Shaping a minibinder against NrdR

The starting design is an 86-residue helical minibinder for which modelling finds no reliable placement on its target, the transcriptional repressor NrdR from a Gemmatimonadota bacterium. All structures and effects on binding described here are computed, not measured.

Target sequence: MRCPDCDATLNRVVDTRETRAGRAVRRRRECKICGGRFTTYEHIEDRALLVIKNDGTTEKFDRTKILHSMMVACTKRSVSQDKIELAADNIEDELTRSLTAEIEASKLGDMVMTVLASLDRVAYVRFASVYRNFKDIGEFQDILSDLDAKEQKTLIAENQEILPL

Starting design: MDILDRFEEKLYEVGEEYYENKKDDFYFGLENGVELIDLVLEIAKEFGPEIAAELYVFGFQPEPPTPEEFKEKAAELKKLAEEKRA

Each variant is made from the current lead, initially the starting design, and its substitutions are kept only if it becomes the new lead. Substitutions always refer to the binder.

The first variant carries Y19F/F28W and is predicted to bind about as strongly as the starting design. These aromatic swaps in helices 1 and 2 leave the placement uncertain, so there are no contacts to interpret.

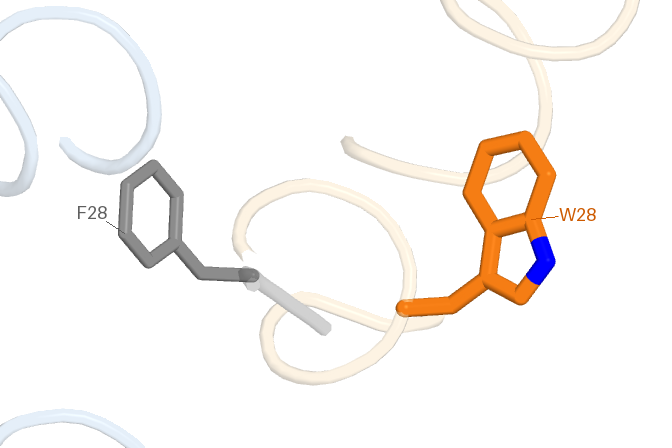
F28W, with the old binder laid onto the new pose, the old side chain gray and the new one orange; target residues are blue in close-ups, but none is near enough here. Dashes in these pictures mark polar contacts in a single prediction; only those that persist from model to model count as bonds in the text.

Introducing K22Y/A44Y/P49K improves the predicted grip, giving a new lead with a defined pose. Y22 in helix 1 hydrogen-bonds to target N133. Y44 in helix 2 rests on target L144 and hydrogen-bonds to its backbone, while K49 in helix 3 lies along target Q141 and L144 and bonds to S145. Both Y44 and K49 pair a greasy surface with a polar tip, which plausibly suits this mixed patch.

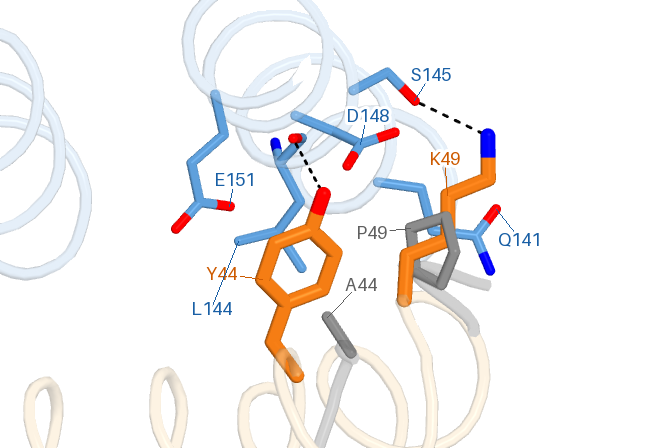
P49K and A44Y beside target Q141, L144, S145, D148 and E151.

With L30M/F47S, both in helix 2, predicted affinity rises, and this variant takes the lead. Leucine 30 sits against target S69, V72, F127 and V130; the flexible methionine keeps these partners and reaches A73. Position 47 has no lasting target contact either way, though its contribution cannot be separated out.

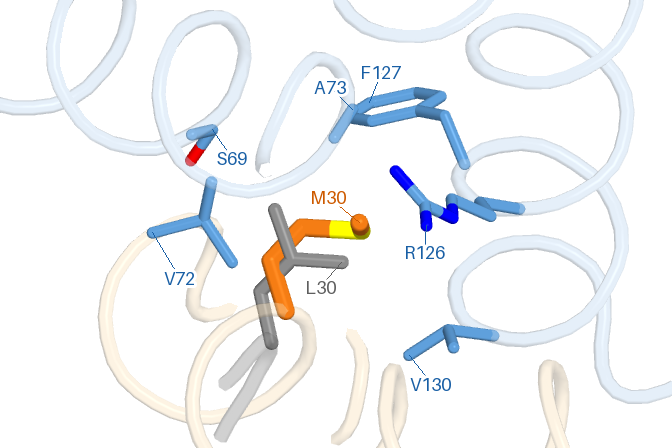
L30M among target S69, V72, A73, R126, F127 and V130.

The Y22I/M30E/Y44W variant is predicted to bind far more weakly than the current lead, and its pose shifts. E30 only grazes target V72, suggesting that a charge fits this largely nonpolar patch poorly. W44 spreads over target L144, L147 and D148 but lacks the tyrosine's backbone hydrogen bond. I22 merely brushes target V130.

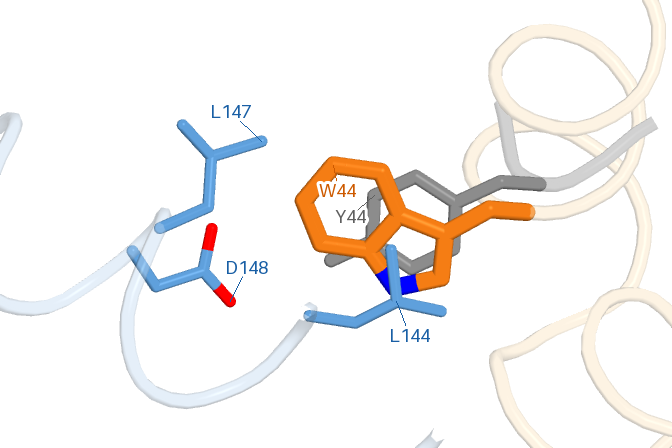
Y44W beside target L144, L147 and D148.

Adding F26S/M30K greatly loosens the modelled grip and also moves the binder. F26, in helix 2, nestles among target I66, L108, G109, F127 and Y131, whereas serine makes only glancing contact with K53 and S69. K30 hardly reaches target V130. Both substitutions put polar groups where hydrophobic packing had been, and either could be responsible.

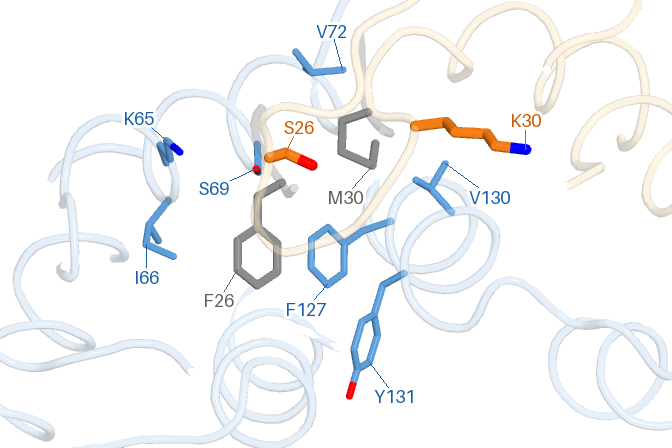
F26S and M30K near target K65, I66, S69, V72, F127, V130 and Y131.

For D24R/L41Y/A52P, predicted affinity falls steeply and no dependable pose remains. In the lead, D24 meets target N54, L41 lightly touches target V122, V125, L144 and L147, and A52 skims target F140 and L144. Charge reversal, added bulk and a proline within helix 3 are all possible causes.

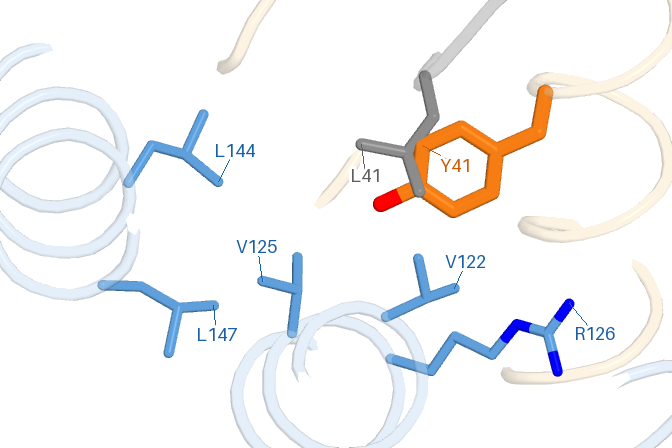
L41Y near target V122, V125, R126, L144 and L147.

The D24Y/E54L/V57F variant is expected to bind more weakly than the current lead. Y24 only grazes target K53, E59 and K65. In helix 3, L54 meets target I137 just as glutamate does, and F57 extends from I137 across the target's F134–D136 loop. The backbone hydrogen bond from binder F60 to target K135 disappears, so the ring's wider coverage may come at a price.

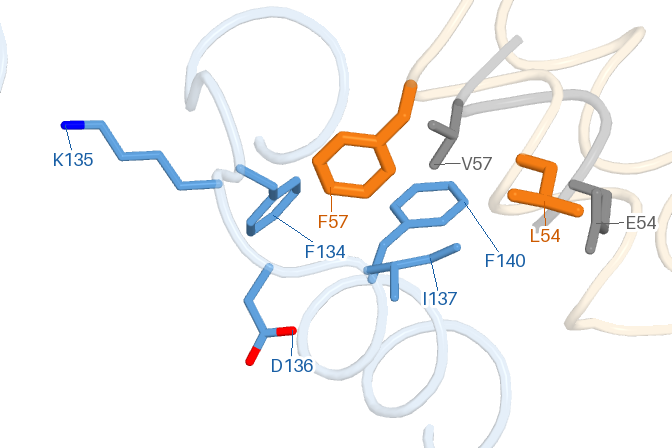
V57F and E54L beside target F134, K135, D136, I137 and F140.

Making L41Y/Y44F sharply weakens the predicted grip, leaving the placement unresolved. Phenylalanine lacks the hydroxyl that presumably bonds to the backbone of target L144. Both variants carrying Y41 lose their pose, hinting that tyrosine crowds this site, although neither tests it alone.

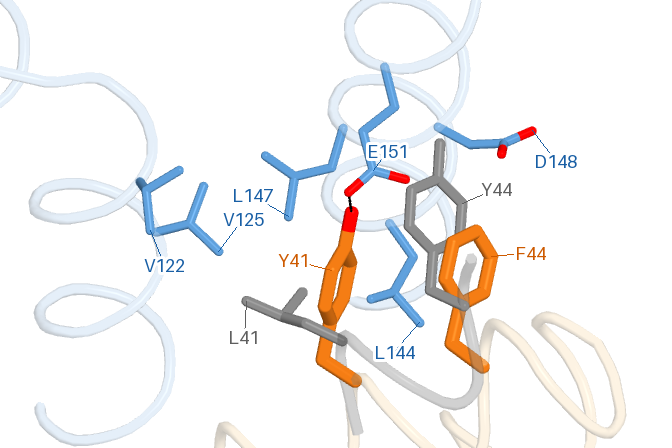
L41Y and Y44F near target V122, V125, L144, L147, D148 and E151.

With M30L/K49P, computed affinity declines. L30 keeps methionine's partners except target A73. P49 only skims target Q141 and L144 and cannot hydrogen-bond to S145, so the loss of lysine's reach is a plausible explanation.

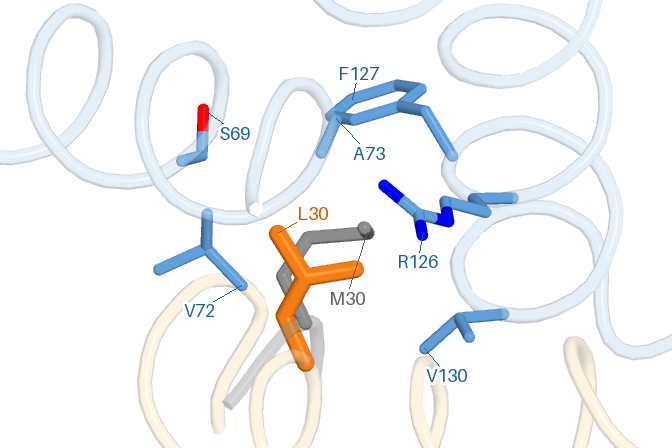
M30L among target S69, V72, A73, R126, F127 and V130.

The E16P/F28L/E54H variant is predicted to bind more strongly and becomes the lead. Positions 16 and 28 make no sustained target contact before or after, and H54 touches target I137 as glutamate did, so the substituted residues' contacts do not explain the gain. Elsewhere, binder D25 forms a salt bridge with target K65, Y27 leans on that lysine, and V57 meets target K135, while binder F26 and F60 lose backbone hydrogen bonds.

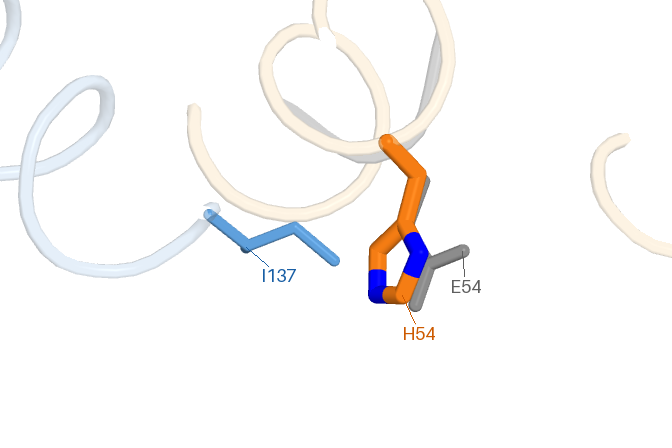
E54H beside target I137.

Introducing D24E/Y27F loosens the modelled grip. D24, in helix 1, touches target K53 and N54 and hydrogen-bonds to N54; the longer glutamate has only a backbone bond to K53. The ring at 27 moves from target K65 and H68 to I66, S69, L108 and F127, while binder F26 loses I66 and L108. The neighboring rings may be competing for one hydrophobic patch.

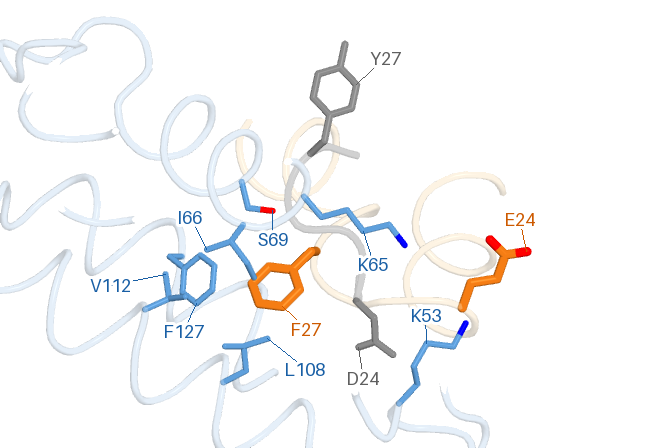
Y27F and D24E, with the old binder laid onto the new pose, near target K53, K65, I66, S69, L108, V112 and F127.

For F26P/G29A, predicted affinity improves, making this the lead. Of phenylalanine's broad patch, P26 keeps only target Y131, but binder Y27 gains I66 and F127, and Y22 bonds to the Y131 backbone. A29 grazes target V130 as glycine did. Proline at the start of helix 2 and alanine within it may steady the helix. A large ring at 26 is evidently dispensable, so lost bulk alone seems not to explain the F26S/M30K result.

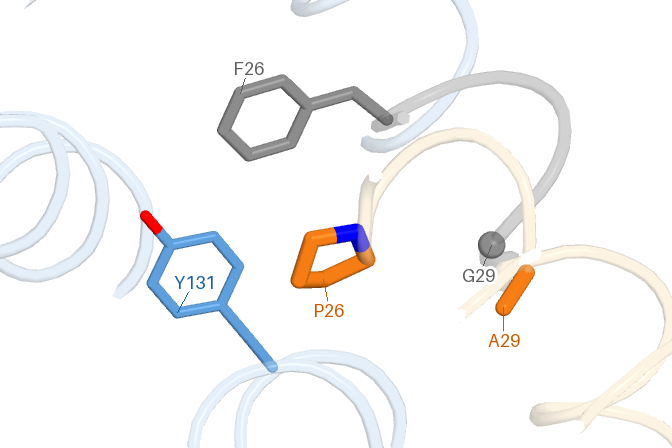
F26P and G29A, with the old binder laid onto the new pose, beside target Y131.

The Y27K/A53I/Y56M variant is predicted to bind far more weakly, with no trustworthy pose. In the lead, Y27 covers target K65, I66, S69, F127 and Y131, and A53 fits against target I137, F140 and Q141. Y56 lies on target S129, F134 and F140 and bonds to the backbones of the first two. Methionine cannot reproduce those hydroxyl bonds, but any of the substitutions could contribute.

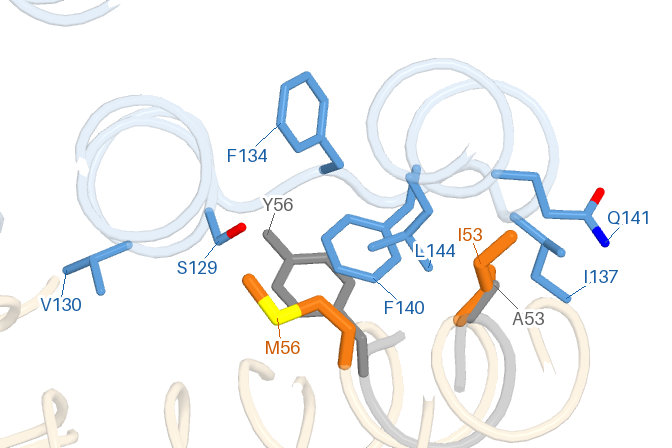
Y56M and A53I, with the variant laid onto the earlier design's pose, near target S129, V130, F134, I137, F140, Q141 and L144.

Adding M30L/Y44A/V57I greatly weakens the predicted grip. L30 keeps methionine's partners and here even reaches target A73, and I57 adds target D136 to K135 and I137. A44, however, scarcely touches target L144, giving up L147 and the backbone hydrogen bond, which makes it the likeliest cause.

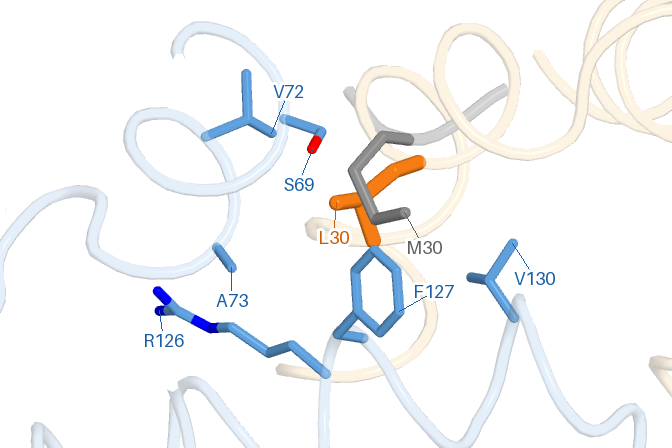
M30L among target S69, V72, A73, R126, F127 and V130.

With L41F/A53I, computed affinity drops steeply. F41 presses on target V125, R126 and L144, where leucine made light contact, and I53 adds target L144 to alanine's partners. Yet binder K49, H54 and V57 lose contact with target L144, I137 and K135, respectively. The larger side chains may prop helix 3 away from the target.

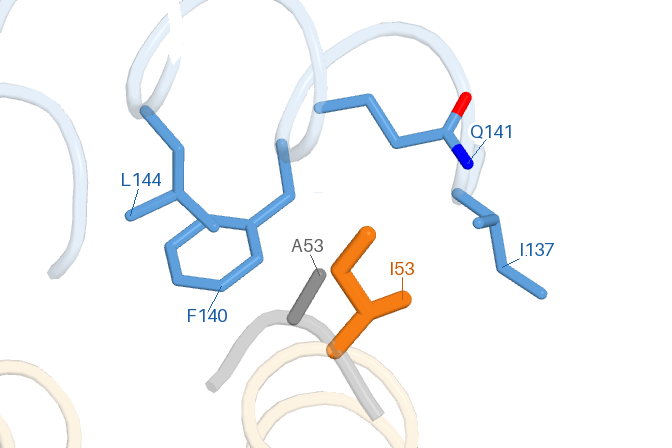
A53I among target I137, F140, Q141 and L144.

The Y19I/K45E variant is expected to bind more strongly and takes the lead. Neither position, in helices 1 and 2 respectively, holds a persistent target contact before or after. Binder Y44 gains a hydrogen bond to target D148, so the benefit may be indirect.

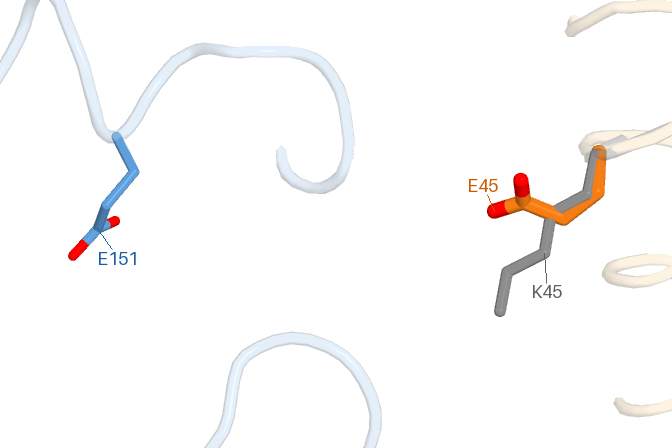
K45E near target E151.

This variant is the best overall, with a confidently modelled interface and far stronger predicted binding than the starting design. It carries E16P/Y19I/K22Y/F26P/F28L/G29A/L30M/A44Y/K45E/F47S/P49K/E54H.

Final design: MDILDRFEEKLYEVGPEYIENYKDDPYLAMENGVELIDLVLEIYEESGKEIAAHLYVFGFQPEPPTPEEFKEKAAELKKLAEEKRA

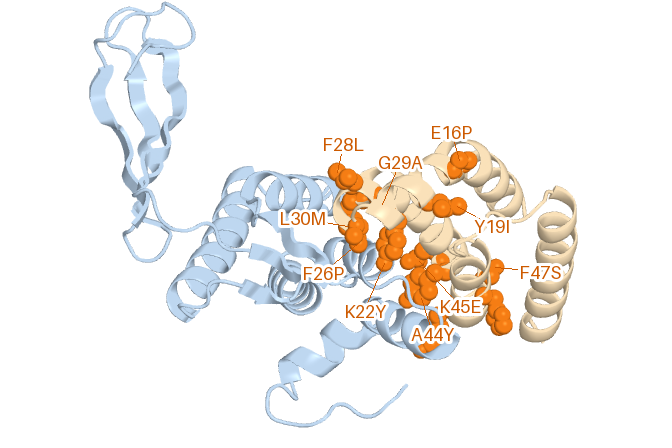
The final complex, with the target pale blue, the binder pale orange and side chains that differ from the start as orange spheres.

The predictions favor a hydrophobic core with polar anchors around it. Binder Y27 and a nonpolar residue at 30, here methionine, cover the target surface around I66, V72, F127 and V130, with proline at 26 beside Y131. Tyrosines at binder positions 22, 44 and 56 combine packing with hydrogen bonds to the target backbone at Y131, D148, and S129 and F134, respectively. Binder K49 supplies a long side chain reaching target S145 and D148, and aspartate at 24 holds the edge near target K53. Binder D25 and D38 pair with target K65 and R126, though neither was varied.

The predictions disfavor a charge at binder position 30, aromatics at 41, extra bulk at 53 or 57, and replacing Y44. Because every variant combines substitutions, these preferences are inferences, but they suggest that a close fit matters more on this target than simply adding contact.